# Mutations in an antibody Fv designed against a Bacteroidota RNA polymerase alpha subunit

Target, the RNA polymerase alpha subunit from Bacteroidota (possibly a single domain of it): MPATKTTARTCKKGHRYYKSSTCPVCPVCAAEEQPEEEILAVLSAPARRALQNAGITTVQQLASWSKKDLLQLHGLGPSSIPKLEAVLKKQNLKLK

Starting Fv, with VH and VL each numbered sequentially: VH: QVQLVQSGAEVKKPGASVKVSCKASGYGVSNYQIHWVRQAPGQGLEYMGWIILSFGKTNYAQKFQGRVTMTRDTSISTVYMEVRRLRSDDTAVYYCATGVGNLDVWGQGTLVTVSS VL: DIVMTQSPSSLSASVGDRVTITCRASQNIGNNLHWYQHEPGKAPKLLIYAASRLAGGVTSRFSGSGSGTDFTLTISTLQPEDFATYYCLQDYPATRTFGGGTKVDIK

Predicted structure:
């Protein structure tokens, strides 16, 4: 049986996690930030602004919207929908 | 820059309705969530809900479902918040607010007084 | 149905004091917690967003910390213009709830 030690760590925000490496990154913090950044990063500037202005900056917020309602936002066109659906799928979410 | 201008103060009797307007101006406001928040005398801030100017999607806080209706008129960039069956404890300053992700732009407030 | 418990409800402090105000959420809200200052007769003003980010035009005497369920607003050196009521606001994921407020009075 390998003598690999995993140590409990607590990040600056209080998340508990286990790592066997010296990596300083808290996986909980990284996961929470990545989904938000990713849904905005995949879009053109007009589409990004349309989501932000409508109060959609997280995957959970996005998942509370239907495709029909999203397409009513000025600046968000049909070409954006597949990109948003791909990001949601990575998180096992889908549009309402 | 986004600006919100509200209608003037109102005095109403119990059982009546009140409709407060909030006119939005600035680039991109059509997609904005316009939020409504109230503060009764001596009380804290109370969140009521939001409406999107461009197509009228709404979300109401549970306490206000059934008594509050939010509507809009896109031709004059204005949202409306109506409270029906007014009671004396609906006396408050009503604010509309908006912003990108946060409530960082606020209207000047509208005092609604409910008295017999 | 997220409840925000803010404490204390009021406090008295002198100019120059360090003031600490807390909010606790009834469930994990990540960093979806924002702090507002409200002076009588004025509209509320955003101070801190996303738990720790300073809003534009806000003095660095204000700072925020915390994540998940426990959050803190700190005023490092209280000034005369800081006597007001402070509110936390959560916006996770679709609705919003204010804390009960903390009135900061001059001692």

All structures and binding outcomes described here are computed predictions, with no experiment to support them.

## VL Tyr92Phe

This mutation removes the hydroxyl from VL Tyr92, a CDR-L3 residue that grazes target Gln60. The model suggests that it leaves affinity about where it was. Phe92 rests more fully against Gln60, and the hydroxyl appears dispensable in this setting. The starting Fv remains the working design.

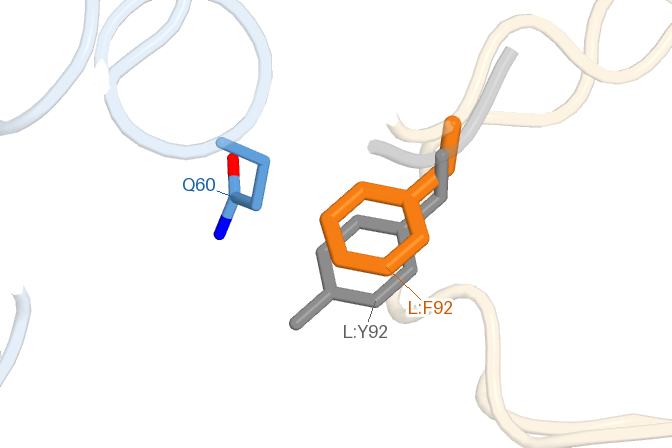
VL Tyr92Phe beside target Gln60, with the old side chain (gray) overlaid on the new pose, the new side chain in orange and the target in blue. In every panel, a dashed line is a polar contact in that particular model; the text counts only contacts that most of the models share.

## VH Gly28Asp + Asn31Ser

In CDR-H1, Gly28 lightly contacts target Asn53, while Asn31 lies against target Leu73 and His74 and hydrogen-bonds to the His74 backbone. For predicted binding, replacing both is very harmful, and the pair is dropped. The variant cannot be placed reliably on the target. Serine may be too short to keep the Asn31 contacts, or aspartate may distort the loop, but the effects are not separable.

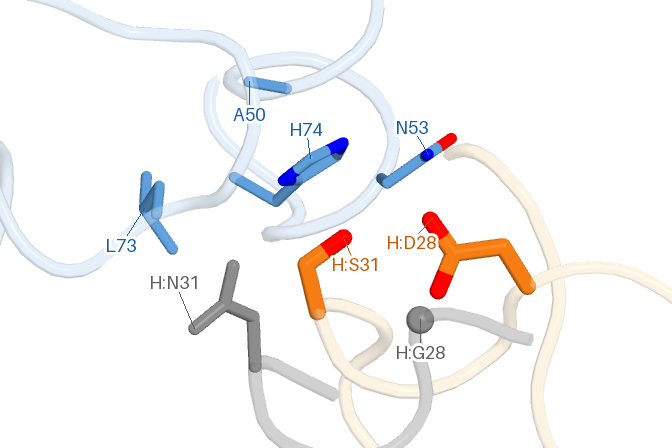
VH Gly28Asp + Asn31Ser with target Ala50, Asn53, Leu73 and His74.

## VH Gln33His

Histidine replaces CDR-H1 Gln33, which sits against target Ala54 and hydrogen-bonds to its backbone. There is reason to expect that this makes binding much weaker, so Gln33 stays. No dependable binding geometry emerges. A rigid imidazole plausibly cannot reach the backbone as the flexible amide does.

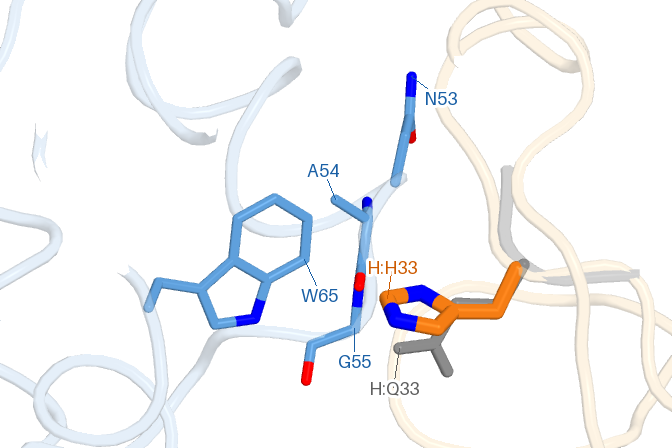
VH Gln33His overlaid on the earlier pose, with target Asn53, Ala54, Gly55 and Trp65.

## VH Phe55Tyr

This variant adds a hydroxyl to CDR-H2 Phe55, whose ring contacts target Trp65, Asp69 and Gln72. The predicted outcome is a loss of binding, and Phe55 is retained. The new contacts are uncertain, but burying a polar group beside Trp65 may carry a desolvation cost.

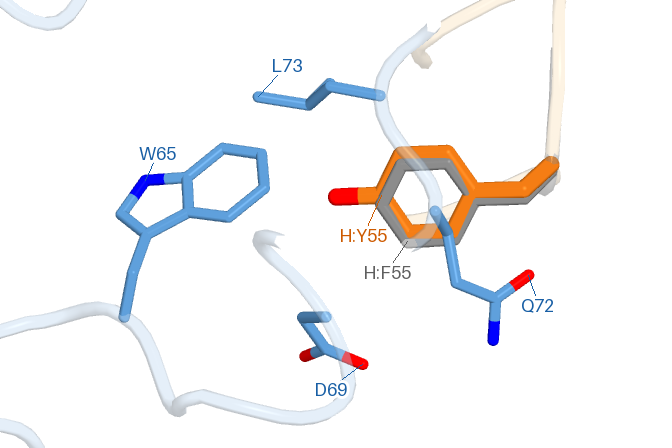
VH Phe55Tyr overlaid on the earlier pose, with target Trp65, Asp69, Gln72 and Leu73.

## VH Gly28Ser + Tyr32Gln + Phe55Asp

VH Gly28 skims target Asn53, VH Tyr32 packs against the same residue, and VH Phe55 meets target Trp65, Asp69 and Gln72. The computed consequence of these mutations for complex formation is a large loss, and none is kept. The binding mode is unresolved. Removing aromatic surface and placing a carboxylate near Asp69 are both plausible causes, though no single mutation can be blamed.

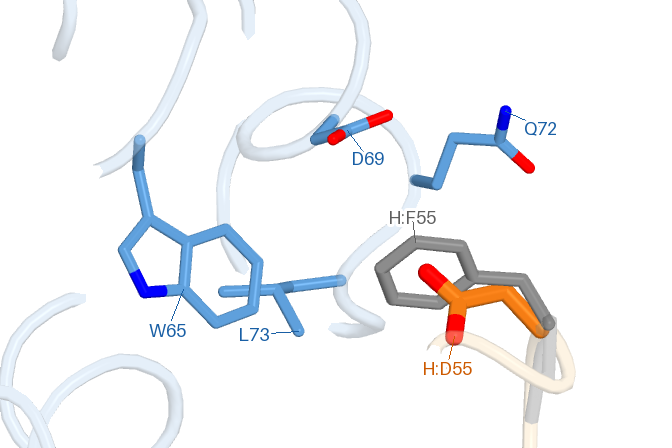
VH Phe55Asp overlaid on the earlier pose, with target Trp65, Asp69, Gln72 and Leu73.

## VL Pro93Asp

Aspartate replaces CDR-L3 Pro93, which leans on target Gln60. With this mutation in place, predicted binding rises, and the variant becomes the working design.

The Fv shifts, and the Asp93 backbone hydrogen-bonds to target Gln61. The VL Tyr92 backbone also bonds to target Thr58 and VH Phe55 reaches target Leu73, while VH Asn31 loses its packing with target His74. Proline lacks an amide hydrogen and restricts backbone geometry, so the benefit may owe more to its removal than to the added charge.

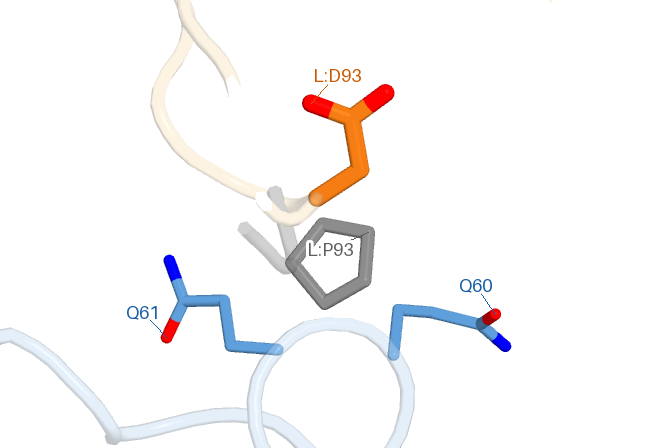
VL Pro93Asp with target Gln60 and Gln61, the old binder overlaid on the new pose.

## VH Ser54Arg + VL Asn32Tyr

VH Ser54 in CDR-H2 has no persistent target contact, and VL Asn32 in CDR-L1 only brushes target Thr57 and Thr58. The model suggests that the two mutations leave affinity higher than before, and both are carried forward.

In a shifted pose, VL Tyr32 hydrogen-bonds to target Glu37 and packs against Glu37 and Thr58. VH Arg54 just reaches target Gln72 and His74, and VH Phe55 leaves target Asp69. The longer side chains probably span gaps at the interface. The tyrosine has the clearer contacts, but its contribution is not isolated.

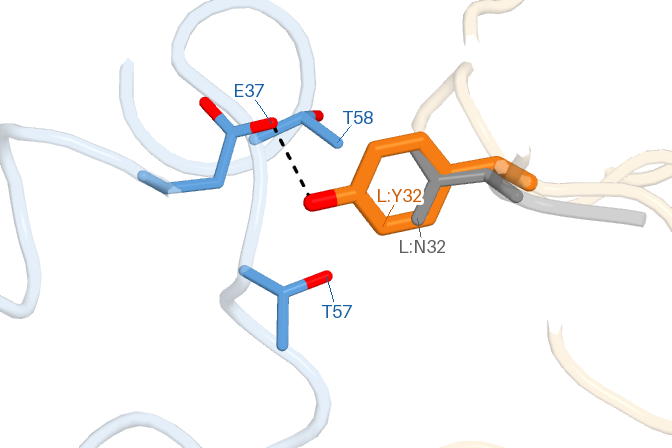
VL Asn32Tyr with target Glu37, Thr57 and Thr58.

## VL Arg96Pro

Proline replaces CDR-L3 Arg96, which makes marginal contact with target Gly55 and Gln61. For modelled binding, the change is highly detrimental, so Arg96 stays. Pro96 has no stable target contact, and VL Tyr32 trades its interactions with target Glu37 for a hydrogen bond to the target Thr57 backbone. Arg96 may therefore help to position the neighboring loops.

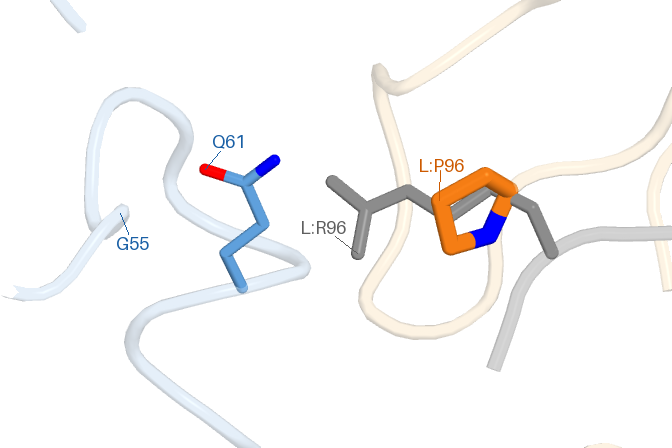
VL Arg96Pro with target Gly55 and Gln61.

## VH Phe55Ala

This mutation removes the ring of VH Phe55, which now lies against target Gln72 and Leu73. Binding is expected to become much weaker, and the mutation is discarded. The complex has no well-defined arrangement. A methyl group is probably too small to cover this patch of the target.

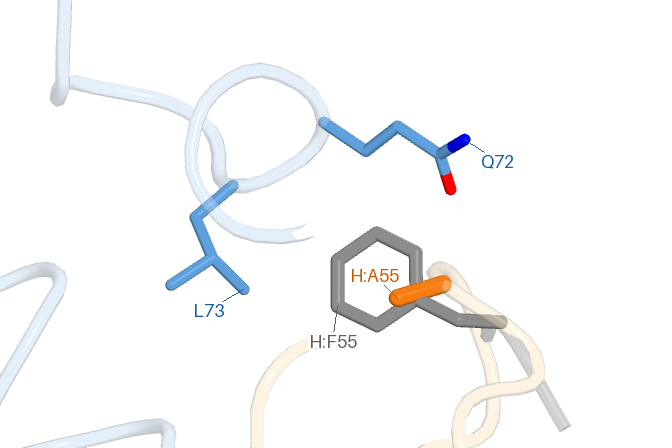
VH Phe55Ala with target Gln72 and Leu73.

## VL Asp93Pro

VL Asp93, in only light contact with target Gln60 and Gln61 in the working design, reverts to proline. The computed outcome is a large loss of binding, so Asp93 is retained. Although the variant has no trustworthy pose, the result supports the inference that CDR-L3 needs a backbone free of proline's constraints here.

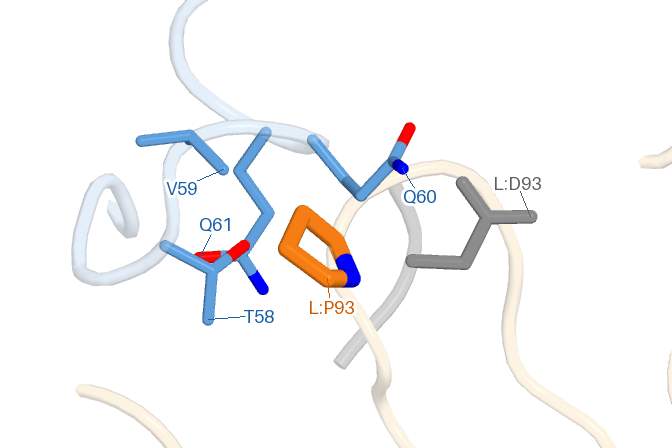
VL Asp93Pro overlaid on the earlier pose, with target Thr58, Val59, Gln60 and Gln61.

## VH Lys57His

CDR-H2 Lys57 forms a salt bridge with target Asp69, lies along target Trp65 and hydrogen-bonds to the target Ser64 backbone. The predicted consequence of histidine for complex formation is a severe loss, and Lys57 stays. New contacts cannot be assigned with confidence. Being shorter and mostly neutral, histidine probably supplies neither the reach nor the charge of lysine.

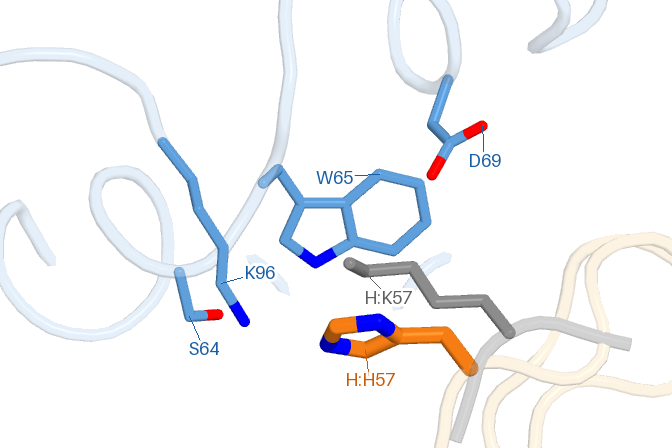
VH Lys57His with target Ser64, Trp65, Asp69 and Lys96.

## VL Ala94Gln

Glutamine replaces CDR-L3 Ala94, which grazes target Gln61 and Ser64. With it in place, modelled binding falls sharply, and Ala94 is kept.

Gln94 packs against and hydrogen-bonds to Ser64, VH Phe55 regains target Asp69, and VL Tyr92 bonds to target Gln60. However, VH Trp50 loses its packing with target Trp65. The added polar contacts may fail to repay their desolvation and the loss of this aromatic contact.

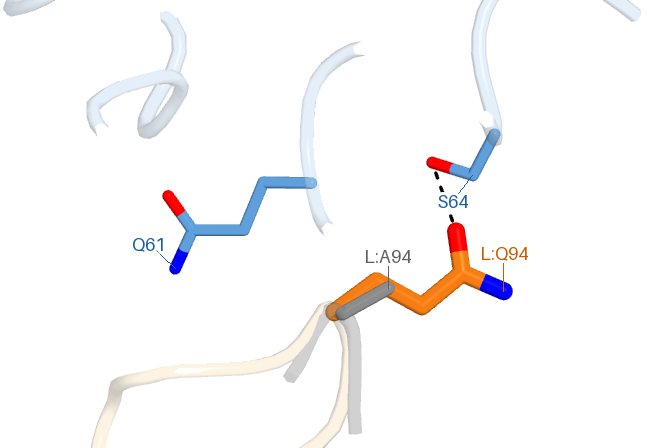
VL Ala94Gln with target Gln61 and Ser64.

## VH Asn31Glu

VH Asn31, now in slight contact with target Asn53 and Ala54, becomes glutamate. The model suggests that this raises affinity, and Glu31 joins the working design. It hydrogen-bonds to target His74, while VL Tyr92 gains a hydrogen bond to target Gln60. The longer side chain probably brings a good acceptor within reach of the imidazole.

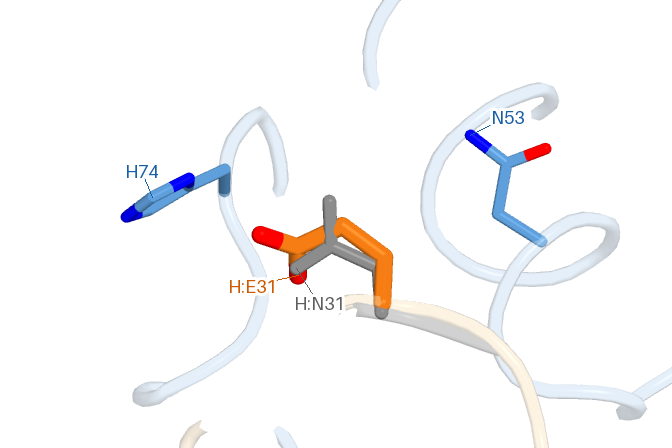
VH Asn31Glu with target Asn53 and His74.

## VH Tyr32Glu + VH Lys57Ser + VL Tyr92Phe

VH Tyr32 rests on target Asn53, and VH Lys57 contacts target Trp65 and pairs with Asp69. VL Tyr92 packs against and hydrogen-bonds to target Thr58 and Gln60. For predicted binding, the combination is very damaging and is not adopted.

The Fv docks differently. VH Glu32 has no lasting contact, VH Ser57 bonds to target Glu38, and VL Phe92 lies against target Pro46 and Gly75, its backbone bonded to Ser44. Because VL Tyr92Phe alone is neutral in the starting Fv, the VH mutations are the likelier cause, although Tyr92 has since gained contacts.

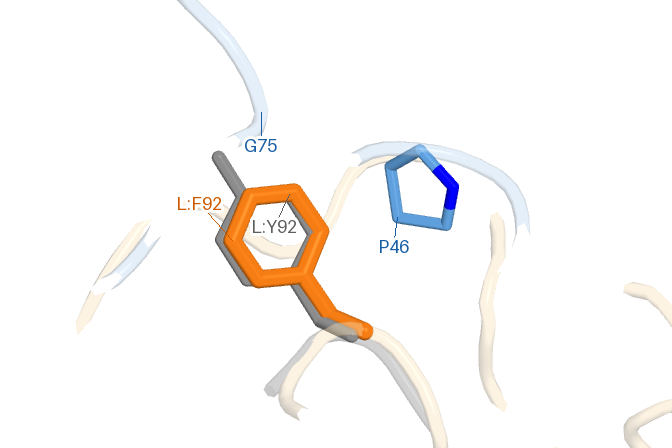
VL Tyr92Phe with target Pro46 and Gly75, the old binder overlaid on the new pose.

## VL Ala94Trp

Tryptophan replaces VL Ala94, still at the margin of target Gln61 and Ser64. There is reason to expect far weaker binding, so alanine remains. Trp94 only skims target Gln60, Gln61 and Ser64, and these contacts do not explain the loss. Together with the glutamine result, it suggests that the position has little room for a large side chain.

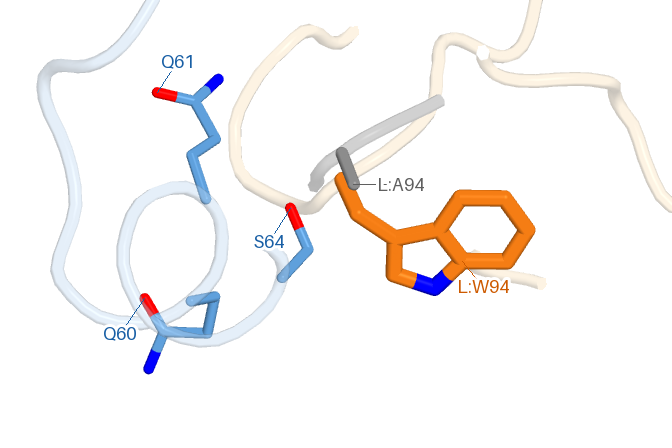
VL Ala94Trp with target Gln60, Gln61 and Ser64, the old binder overlaid on the new pose.

## VH Phe55Gln

Glutamine replaces VH Phe55, here seated against target Trp65, Gln72 and Leu73. The modelled outcome is a large loss of binding, and the working design is unchanged.

Gln55 keeps the Trp65 contact and hydrogen-bonds to Gln72 and the target Asp69 backbone, while VH Gln33 gains packing with target Gly55. However, VH Arg54 loses a bond to the Gln72 backbone, VH Lys57 its packing with Asp69, and VL Tyr92 its bond to target Gln60. The site appears to favor nonpolar bulk over added hydrogen bonds.

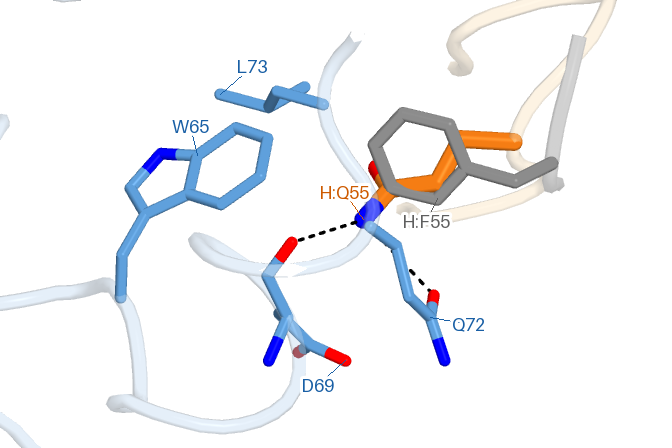
VH Phe55Gln with target Trp65, Asp69, Gln72 and Leu73.

## VH Phe55Leu + VL Tyr32Lys + VL Tyr92Trp

VH Phe55 contacts target Trp65, Gln72 and Leu73. Through packing and hydrogen bonds, VL Tyr32 engages target Glu37 and Thr58, and VL Tyr92 engages target Thr58 and Gln60. The computed consequence of replacing all three is a gain in binding, and the variant becomes the working design.

VH Leu55 stays against Trp65 and Gln72. VL Lys32 lies along Glu37 and Thr58 and hydrogen-bonds to target Thr57. VL Trp92 keeps the backbone bond to Thr58 and covers target Thr58, Val59 and Gln60. Elsewhere, VL Asn31 bonds to target Glu36 and VH Gln33 meets target Gly55, while VH Lys57 loses packing with target Asp69. Leucine preserves nonpolar character, lysine complements an acidic loop and tryptophan offers a broader surface, so any of them may contribute.

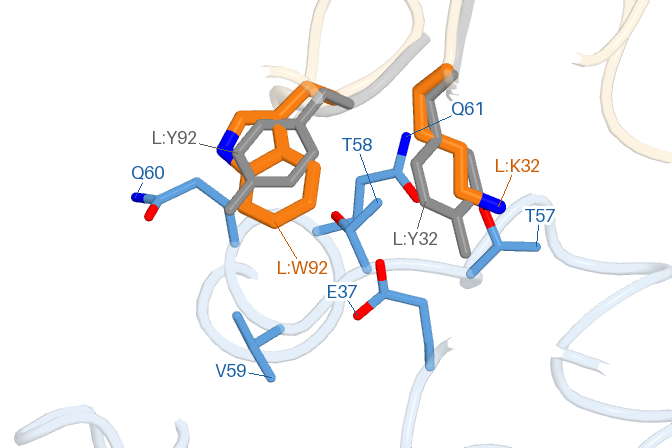
VL Tyr32Lys + Tyr92Trp with target Glu37 and Thr57 through Gln61, the old binder overlaid on the new pose.

## VH Gln33Ser + VH Lys57Tyr + VL Arg53Phe

VH Gln33 bonds to the target Ala54 backbone and packs against Ala54 and Gly55. VH Lys57 engages target Ser64, Trp65 and Asp69 but lies near the like charge of target Lys96. VL Arg53 in CDR-L2 has no consistent contact. With these mutations in place, predicted binding falls, and none is kept.

The pose shifts. VH Ser33 contacts Ala54 and forms a backbone-to-backbone bond with target Asn53, VH Tyr57 packs against Trp65 and Asp69 and bonds to the latter, and VL Phe53 remains unengaged. VH Glu31 regains target His74 and VL Trp92 reaches target Glu36, but VH Leu55 loses Trp65 and VL Asn31 loses Glu36. The missing Asp69 salt bridge is a plausible cause, though not an isolated one.

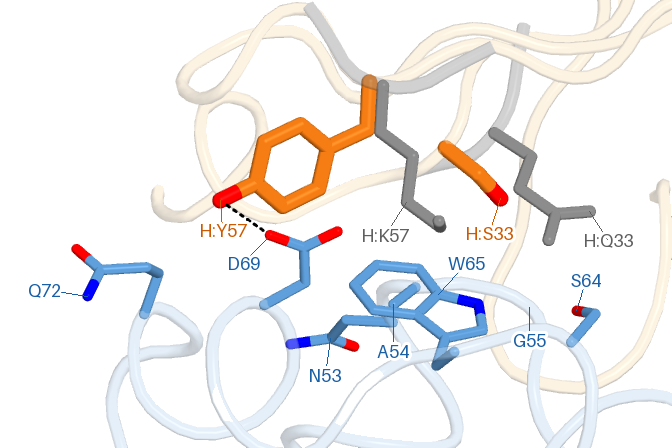
VH Gln33Ser + Lys57Tyr with target Asn53, Ala54, Gly55, Ser64, Trp65, Asp69 and Gln72.

## Final design

The best design carries VH Asn31Glu + Ser54Arg + Phe55Leu and VL Asn32Lys + Tyr92Trp + Pro93Asp. It is predicted to bind far better than the starting Fv, through a confidently modelled interface.

Final sequence: VH: QVQLVQSGAEVKKPGASVKVSCKASGYGVSEYQIHWVRQAPGQGLEYMGWIILRLGKTNYAQKFQGRVTMTRDTSISTVYMEVRRLRSDDTAVYYCATGVGNLDVWGQGTLVTVSS VL: DIVMTQSPSSLSASVGDRVTITCRASQNIGNKLHWYQHEPGKAPKLLIYAASRLAGGVTSRFSGSGSGTDFTLTISTLQPEDFATYYCLQDWDATRTFGGGTKVDIK

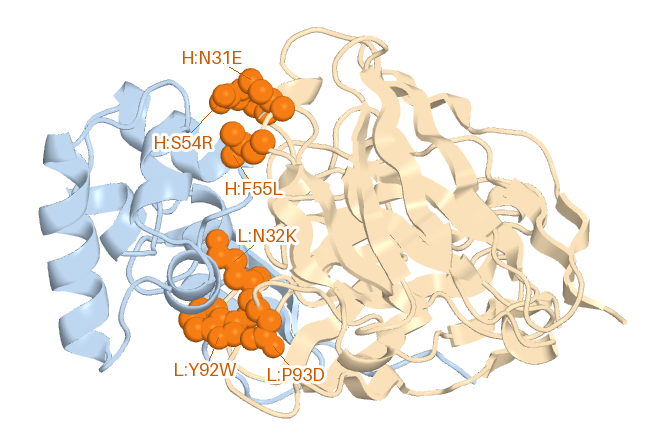
The final complex, with the target in pale blue, the Fv in pale orange and side chains that differ from the start as orange spheres.

## What the predictions favor

On the VH side, the predictions favor a nonpolar cluster around target Trp65, formed by Trp50, Ile52, Leu55 and the aliphatic stem of Lys57. VH position 55 suits a sizeable hydrophobic residue such as leucine or phenylalanine, and position 57 a long cation that reaches target Asp69. VH Tyr32, Gln33 and Val100 cover target Gln52 through Gly55, with the glutamine bonding to the backbone, and VH Arg54 engages target Gln72 and His74. Glutamate is favored at VH position 31, although its His74 bond does not persist in the final model.

On the VL side, they favor an aromatic residue at position 92 and a backbone at positions 91 to 93 that can hydrogen-bond to target Thr58 and Gln61. Hydrogen-bond donors at VL positions 31 and 32, with a long side chain at 32, suit the surface around target Glu36, Glu37 and Thr57.

The predictions disfavor proline at VL positions 93 and 96, large side chains at VL position 94, histidine at VH positions 33 and 57, and small or polar residues at VH position 55, even where a replacement forms new hydrogen bonds.